# Redesigning a nanobody against ribosomal protein bS6

An aspartate projects from a helix of bS6, right beside a hydrophobic patch where that helix meets a strand. The target is this small ribosomal subunit protein, from a candidate division WOR-3 bacterium, and the binder is a 113-residue nanobody. All structures and binding effects here are computational predictions, not measurements.

Target sequence: MRNYEMVVILDTALADTDRDSLIGKLKNIIEKKGKLQAMEIWGKRELAYEINHRKEGFYVIFNFEAPPETINELKQEIRMNKSYLRELIVRK

Starting nanobody: EVQLVESGGGVVQPGGSLRLSCVASRISYRIYEGAWYRQTPGNQRDWLATILTAGIAFYADSVKGRFTVSRDNAKNTVYLQMNSLRPEDTALYYCRDSEKGYWGQGTLVTVSS

Structure prediction before any mutation:
């Protein structure tokens, strides 16, 4: 079990319900073998540079404790759906 | 301009329950993602729970099973039901709309024997 911070940037074109569903999927992956310590929704923010012709993203930050295999599952989920513009996961 | 207003705090014995409420100061403002935090003197605010627009709820491990976050979209109100309260739950409780970053002024909960 290690401590991580994950920043996820979602496509701002998502409907609220679709966005909530994706956030819920990430929560479920974390809680399968880990513990969610904190989450913050920063909302729509300008990107420092364009990603997929988007100038904004919807920012969500997770702080969690999980085994390393959870990181692989999170990356897999994020790569499978183009609505995720970017992820950054940092071990603490 | 827009403020979130917490209410429902008070003094309660250990094992007791309280229900906190959070509303926006303007009727035209809709709370999108409601979050609850608490703070003791000299410490950072601790995240407790978040409820999304569609009703999906997230909990810190420390309150899971004891606290329930909910919302009534018709009343534009977010709730925190706190059960099995312990002295360590004594804190100033804040509501926040996570998407917009607004904070409330806080409502004090004191759990004492």
């Amino acid at each position: 079990m290690r401590n991580y911070e994950m920043v996820v940037i979602l496509d701002t074109a998502l409907a609220d319900t679709d966005r909530d569903s994706l956030i819920g999927k990430l929560k479920n992956i974390i809680e399968k073998k880990g513990k969610l310590q904190a989450m913050e929704i920063w909302g729509k923010r300008e990107l420092a540079y364009e990603i997929n012709h988007r100038k904004e993203g919807f920012y969500v930050i997770f702080n969690f404790e999980a085994p390393p295999e959870t990181i692989n599952e999170l990356k897999q989920e994020i790569r499978m759906n183009k609505s995720y513009l970017r992820e950054l996961i940092v071990r603490k | 301009e827009v403020q979130l207003v917490e209410s429902g705090g008070g003094v309660v014995q250990p094992g007791g329950s309280l229900r906190l409420s959070c509303v926006a100061s303007r009727i035209s403002y809709r709370i999108y993602e409601g979050a609850w935090y608490r703070q003791t003197p000299g410490n950072q605010r601790d995240w407790l729970a978040t409820i999304l627009t569609a009703g999906i709820a997230f909990y810190a491990d420390s309150v899971k099973g004891r606290f329930t976050v909910s919302r009534d979209n018709a009343k534009n109100t977010v709730y925190l039901q706190m059960n099995s309260l312990r002295p360590e739950d004594t804190a100033l409780y804040y509501c926040r709309d996570s998407e917009k970053g607004y904070w409330g002024q806080g409502t004090l909960v004191t759990v004492s024997s």

Numbering runs sequentially along each chain, without an antibody scheme. At the start, the binder's CDR2 surrounds that aspartate, target Asp20, with Leu52, Ile56 and a backbone hydrogen bond from Ala54. Framework Trp47 lies along the target strand from Leu36 to Met39, while binder Glu33 and Ser98 meet target Ile41. A script chooses the substitutions, and each design is built on and compared with the current lead, initially this nanobody.

1. L52Y/A57Q, both in CDR2, gives a large predicted loss. Binder Leu52 rests against target Asp20 and Ile23, whereas Ala57 only grazes target Lys27. A tyrosine ring may be too bulky against the helix, but the variant cannot be placed reliably, and the glutamine could also contribute.

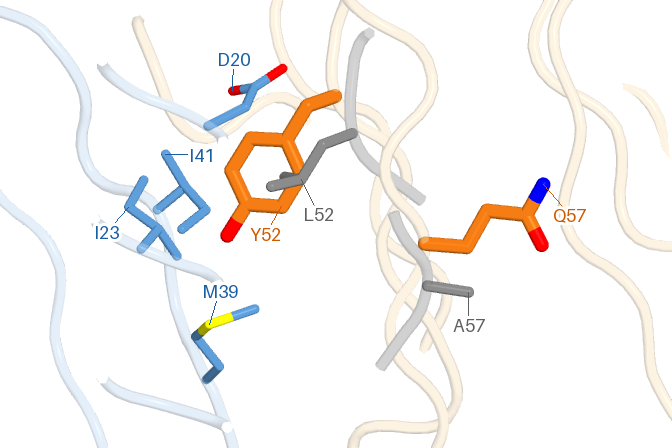
L52Y/A57Q, with old side chains in gray, new ones in orange, and target Asp20, Ile23, Met39 and Ile41 in blue. Throughout, dashed lines are the polar contacts of just the one model drawn; the discussion ignores those that don't recur across predictions.

2. With E33Q/F58Y, predicted binding is much weaker. CDR1 Glu33, next to target Ile41, loses its charge, and CDR2 Phe58 gains a hydroxyl among target Ile23, Lys27, Leu36 and Met39. Burying a polar group there could be costly, though no dependable complex emerges to show it.

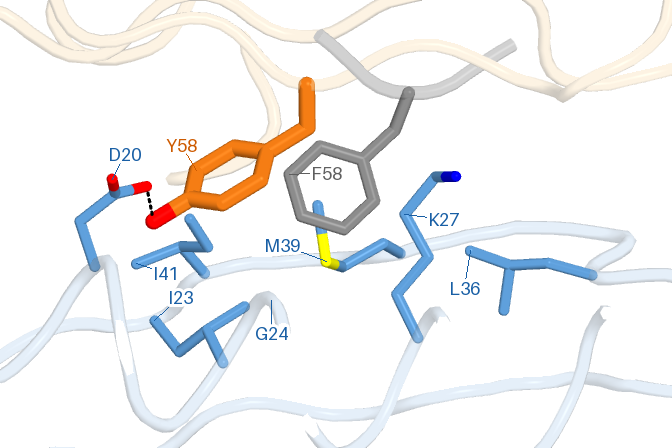
Binder F58Y with target Ile23, Lys27, Leu36 and Met39.

3. F58V/E99D ranks higher and becomes the current lead. Binder Val58 keeps target Lys27 and Met39 but gives up Ile23 and Leu36, while CDR3 Asp99 just brushes the target's Phe58. Elsewhere, binder Thr53 and Ala54 reach target Asp16 and Thr17, and framework Asp61 forms a backbone-to-backbone hydrogen bond with target Leu36. Perhaps the smaller side chains let neighboring surfaces settle together.

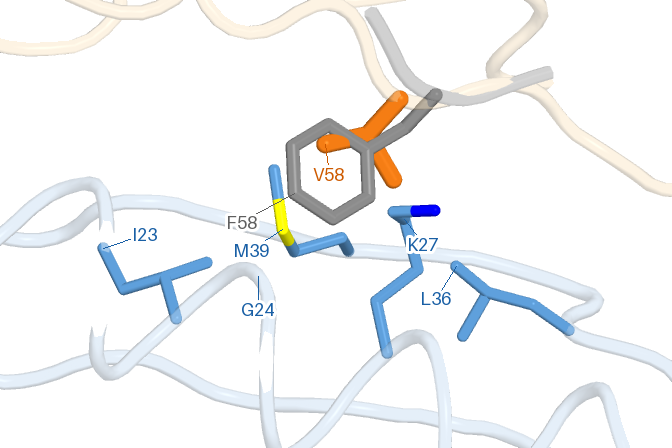
Binder F58V with target Ile23, Gly24, Lys27, Leu36 and Met39.

4. A57V/S98G/D99K ranks lower. In CDR3, Gly98 retains little of the serine's contact with target Ile41, and Lys99 only skims target Ile41 and Trp42. Binder Val57 has no steady partner. The nanobody shifts, gaining contacts such as a salt bridge from its Asp46 to target Lys35, but losing packing against target Asp16, Gln37 and Met39, apparently a poor exchange.

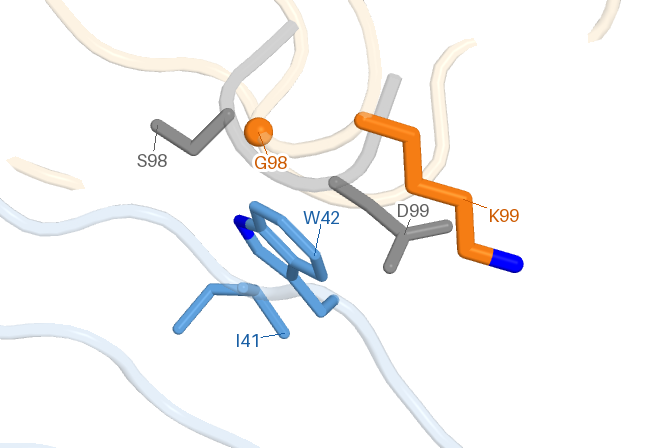
D99K and S98G near target Ile41 and Trp42, with the old binder laid onto the new pose.

5. T53S/A54V/Y59W brings a large predicted loss. In the current lead, Thr53 and Ala54 sit against the target helix around Asp16, and Tyr59 is peripheral. A branched valine might crowd the backbone hydrogen bond to target Asp20, but the variant's binding mode is unresolved.

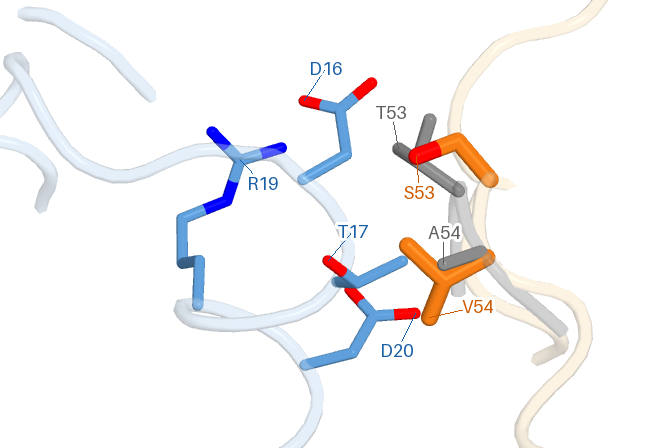
A54V and T53S laid onto the earlier pose, beside target Asp16, Thr17, Arg19 and Asp20.

6. Predicted binding is far weaker for E33S/T53I. Binder Glu33 forms a salt bridge with target Arg19 in the current lead, which serine cannot replace, and isoleucine removes a hydroxyl beside target Asp16. With no trustworthy structure for the variant, neither change can be singled out.

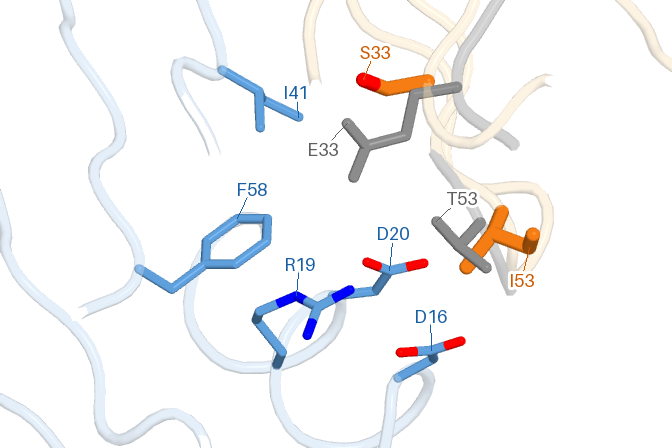
T53I and E33S with target Asp16, Arg19, Asp20 and Ile41.

7. L52I/T53R ranks far lower. Binder Leu52 spans target Asp20, Ile23 and Ile41, linking helix and strand, and moving its branch point may spoil that fit. An arginine near target Asp16 looks complementary in charge, yet the pair yields no settled complex.

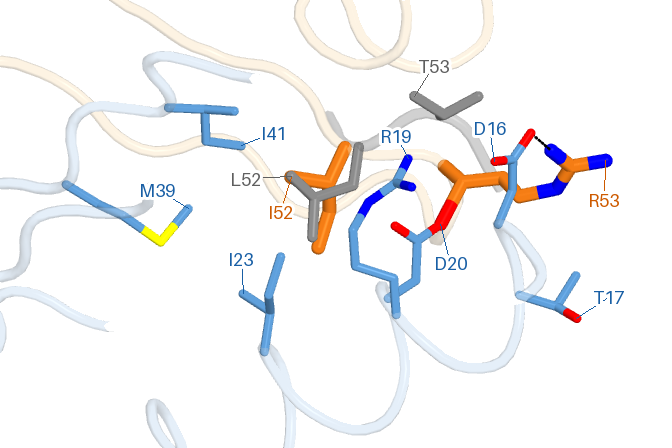
T53R and L52I with target Asp16, Asp20, Ile23 and Ile41.

8. For L52M/A57K/S98Y, the predicted loss is large. Methionine changes the shape facing target Ile23, lysine adds positive charge near target Lys27, and tyrosine puts a ring where a small serine meets target Ile41. Any of these could matter, and the nanobody's position becomes uncertain.

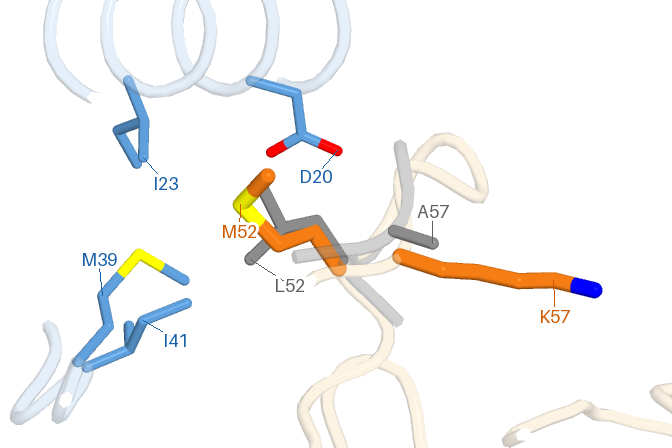
L52M and A57K with target Asp20, Ile23, Met39 and Ile41.

9. L52R/S98V/D99V makes predicted binding much weaker. Arginine could in principle pair with target Asp20, but it also brings charge to the spot where binder Leu52 covers target Ile23 and Ile41. The CDR3 valines confound that reading, and the new contacts cannot be assigned.

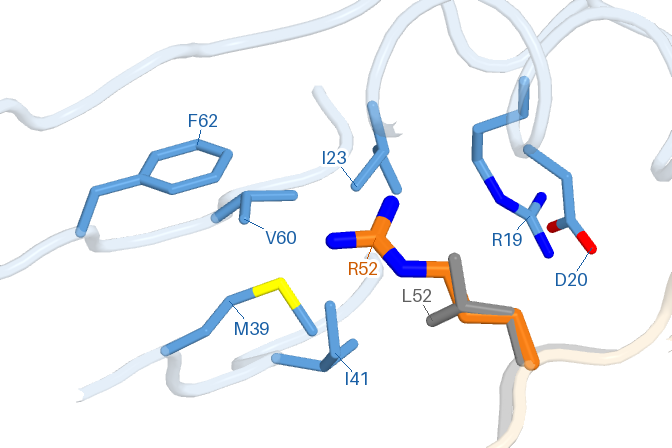
L52R laid onto the earlier pose, among target Arg19, Asp20, Ile23, Met39 and Ile41.

10. L52N/A54S/V58S falls far below the current lead, with no convincing placement. Binder Leu52 and Val58 supply hydrophobic contact with target Ile23, Ile41 and Met39. Making both polar plausibly leaves this patch poorly covered, which obscures any separate effect of Ser54.

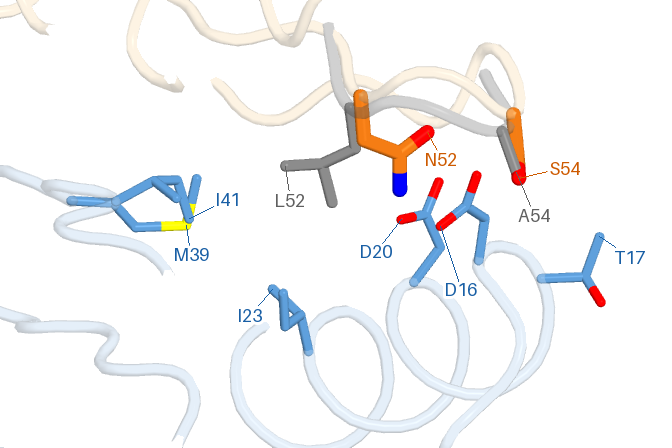
A54S and L52N laid onto the earlier pose, near target Thr17, Asp20, Ile23 and Ile41.

11. T53I/D99E produces a large predicted loss. Binder Thr53, against target Asp16, becomes larger and nonpolar, while position 99 regains its original glutamate near target Phe58. The complex is poorly defined, and the old contacts do not explain so steep a drop.

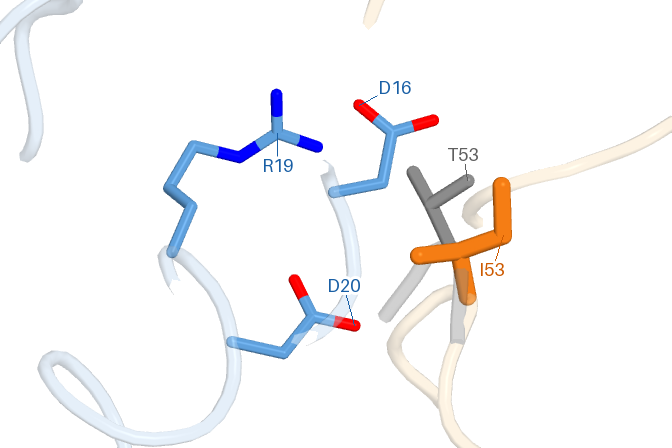
T53I beside target Asp16, Arg19 and Asp20.

12. A54S/A57T gives a predicted gain, and both substitutions carry forward. Binder Ser54 keeps the backbone hydrogen bond to target Asp20 and adds one from its hydroxyl, though it leaves target Asp16. Binder Thr57 still only grazes target Lys27, so the serine is the likelier cause, although it is not tested alone. Meanwhile, binder Glu33 loses target Ile41 and lies near the like charge of target Asp20.

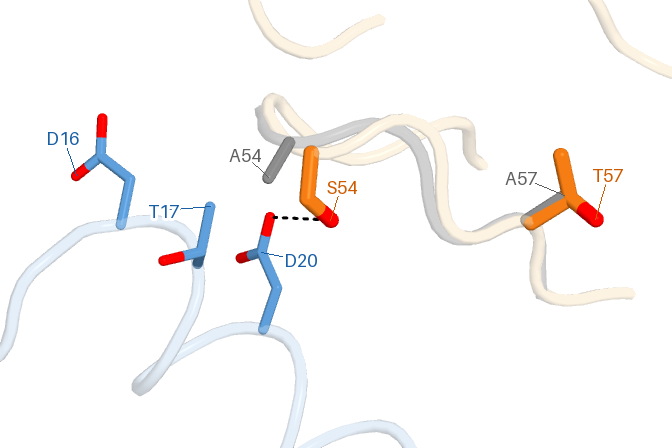
A54S/A57T with target Asp16, Thr17 and Asp20.

13. T53I/K100S ranks much lower. Like the threonine, binder Ile53 touches target Asp16 and bonds through its backbone to target Asp20, and CDR3 position 100 has no steady contact before or after. Binder Glu33 regains target Ile41 while Ser54 loses target Thr17. These modest changes do not account for the result.

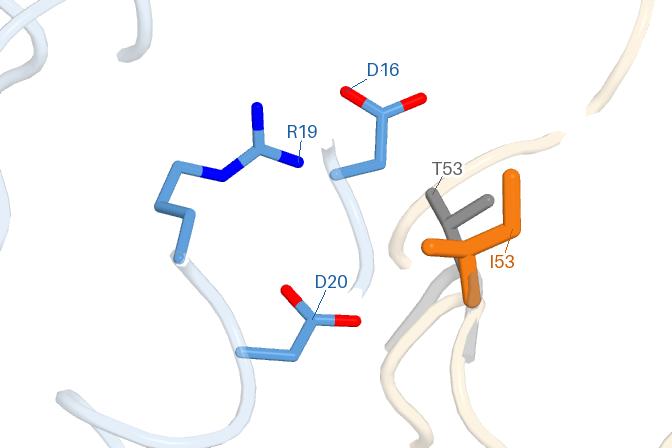
T53I with target Asp16, Arg19 and Asp20.

14. With Y32G/E33S/T53I, predicted binding is stronger, and this becomes the current lead. Binder Ser33 gives up the salt bridge to target Arg19, but removes a negative charge near target Asp20 and lies against target Ile41. Binder Ile53 keeps the threonine's contacts, and CDR1 position 32 remains without a steady partner. Along the strand, binder Tyr37 hydrogen-bonds to target Glu40, Trp47 trades target Leu36 and Gln37 for Glu40, and Thr50 exchanges packing on target Met39 for a hydrogen bond to its backbone. E33S/T53I fares badly in design 6, so context matters: Gly32, Ser54 or Thr57 may let the loops accommodate the pair.

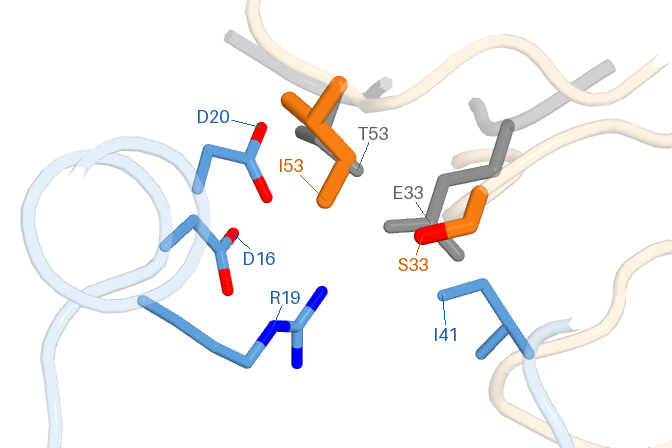
T53I and E33S near target Asp16, Arg19, Asp20 and Ile41.

15. T50K/I53V/I56L, all in CDR2, leads to a large predicted loss. A long, charged lysine is unlikely to reproduce binder Thr50's hydrogen bond to the backbone of target Met39. The other substitutions reshape side chains touching target Asp16 and Lys27, and no reliable arrangement is found.

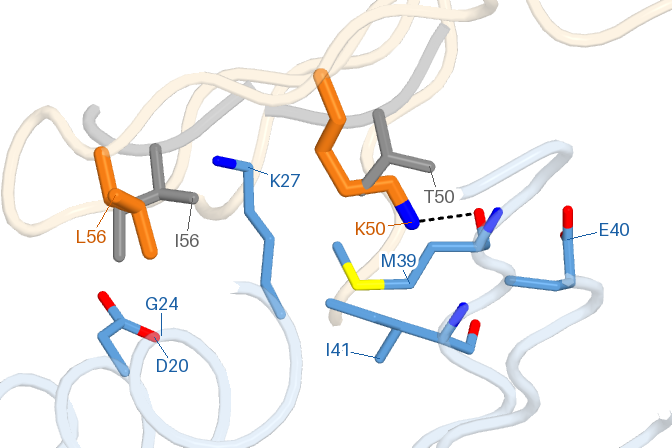
T50K and I56L with target Lys27, Met39, Glu40 and Ile41.

16. S54H/S98T ranks far lower. Both binder serines grow, one at its hydrogen bond to target Asp20 and the other against target Ile41. Crowding is a reasonable guess, but the variant's geometry is too uncertain to confirm it.

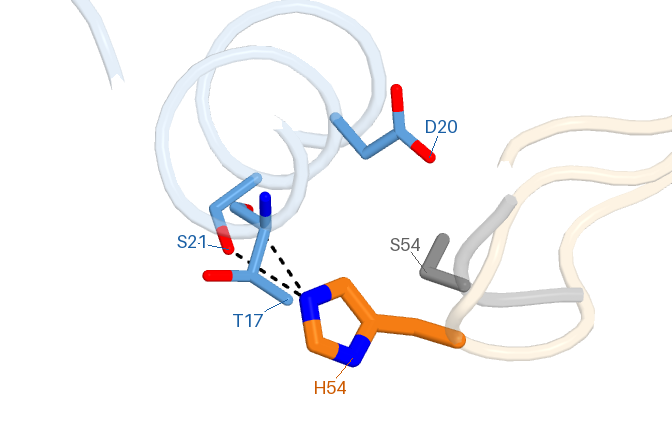
S54H beside target Thr17, Asp20 and Ser21.

17. Predicted binding weakens sharply with S54Y/S98A/D99E. Binder Tyr54 leans on target Asp16 and Thr17 and keeps the backbone bond to Asp20, but the side-chain bond is gone. Binder Ala98 still meets target Ile41, and Glu99 preserves the salt bridge that Asp99 now makes with target Arg19. Binder Ser33 and Leu52 both lose target Ile41, which may add to the cost.

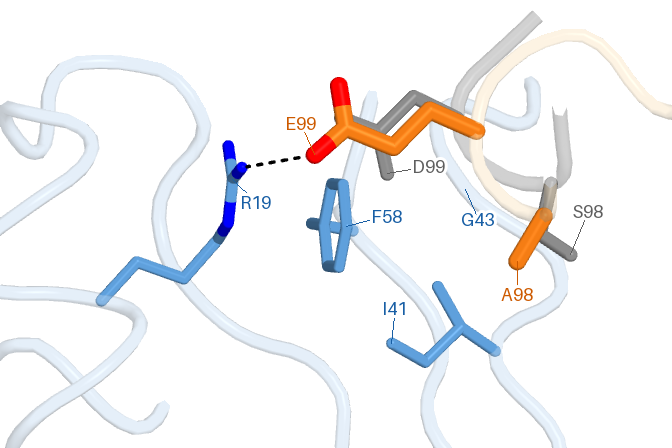
D99E and S98A with target Arg19, Ile41, Gly43 and Phe58.

18. S54Y/I56V/T57S also shows a large predicted loss. Binder Tyr54 touches target Thr17 and no longer bonds to Asp20, while Val56 and Ser57 meet target Lys27 much as before. Target Ile41 picks up binder Thr50 and Arg96 but again loses Ser33 and Leu52. The recurrence suggests that tyrosine displaces the loops.

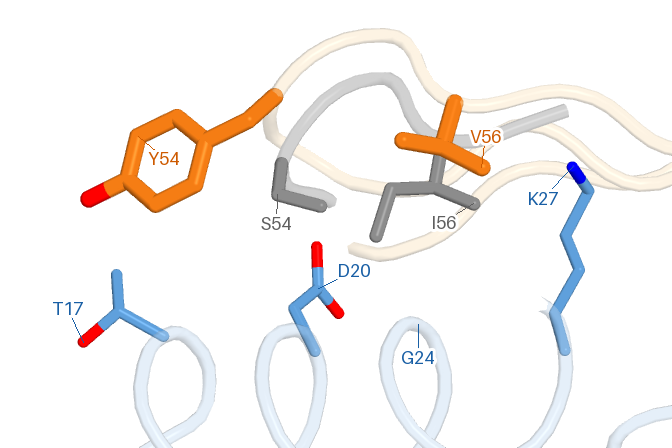
S54Y and I56V with target Thr17, Asp20, Gly24 and Lys27.

19. S28G/I53T/S54A ranks lower. Binder Ala54 loses the side-chain hydrogen bond to target Asp20, while Thr53 gains one but leaves target Asp16. Binder Ser33 loses target Ile41, and CDR1 position 28 has no steady contact either way. A hydroxyl at 53 may not substitute for one at 54, though the glycine could also act indirectly.

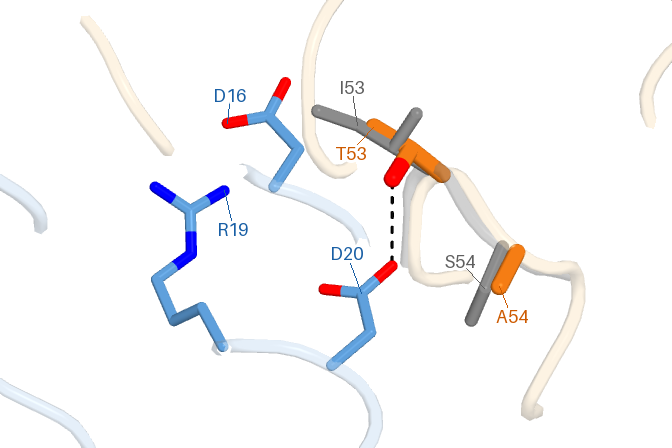
I53T and S54A with target Asp16, Arg19 and Asp20.

Design 14 is the best overall. It carries Y32G/E33S/T53I/A54S/A57T/F58V/E99D, ranks far above the starting nanobody and has a confidently predicted interface.

Final nanobody: EVQLVESGGGVVQPGGSLRLSCVASRISYRIGSGAWYRQTPGNQRDWLATILISGITVYADSVKGRFTVSRDNAKNTVYLQMNSLRPEDTALYYCRDSDKGYWGQGTLVTVSS

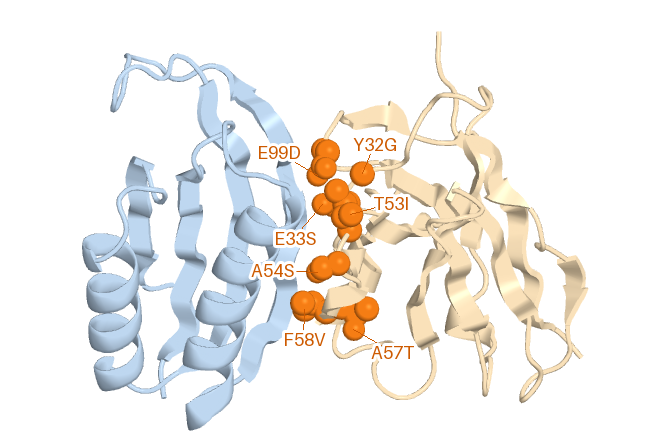
The final complex, with the target in pale blue, the binder in pale orange and side chains that differ from the start as orange spheres.

The predictions favor a binder whose CDR2 engages target Asp20 through the backbone at 53 and 54, with a small hydroxyl side chain at 54. Beside this polar anchor, they favor leucine at 52 over target Ile23, Met39 and Ile41, and compact aliphatic residues, Ile56 and Val58, against target Lys27. Along the strand, binder Trp47 covers target Ala38 to Glu40, with hydrogen bonds from binder Thr50 and Tyr37. Small serines at binder positions 33 and 98 meet target Ile41, and binder Asp61 and Asp99 pair with target Lys35 and Arg19. Binder Arg96 remains near target Arg45, a possible repulsion that is untested.

The predictions disfavor designs that replace binder Leu52, put bulk at 54 or 98, or place lysine at 50. Isoleucine at 53 is favored only alongside Gly32 and Ser33. Because every design changes several residues, these preferences are best applied together: keep the hydrophobic patch covered, and approach target Asp20 with backbone and small hydrogen-bond donors.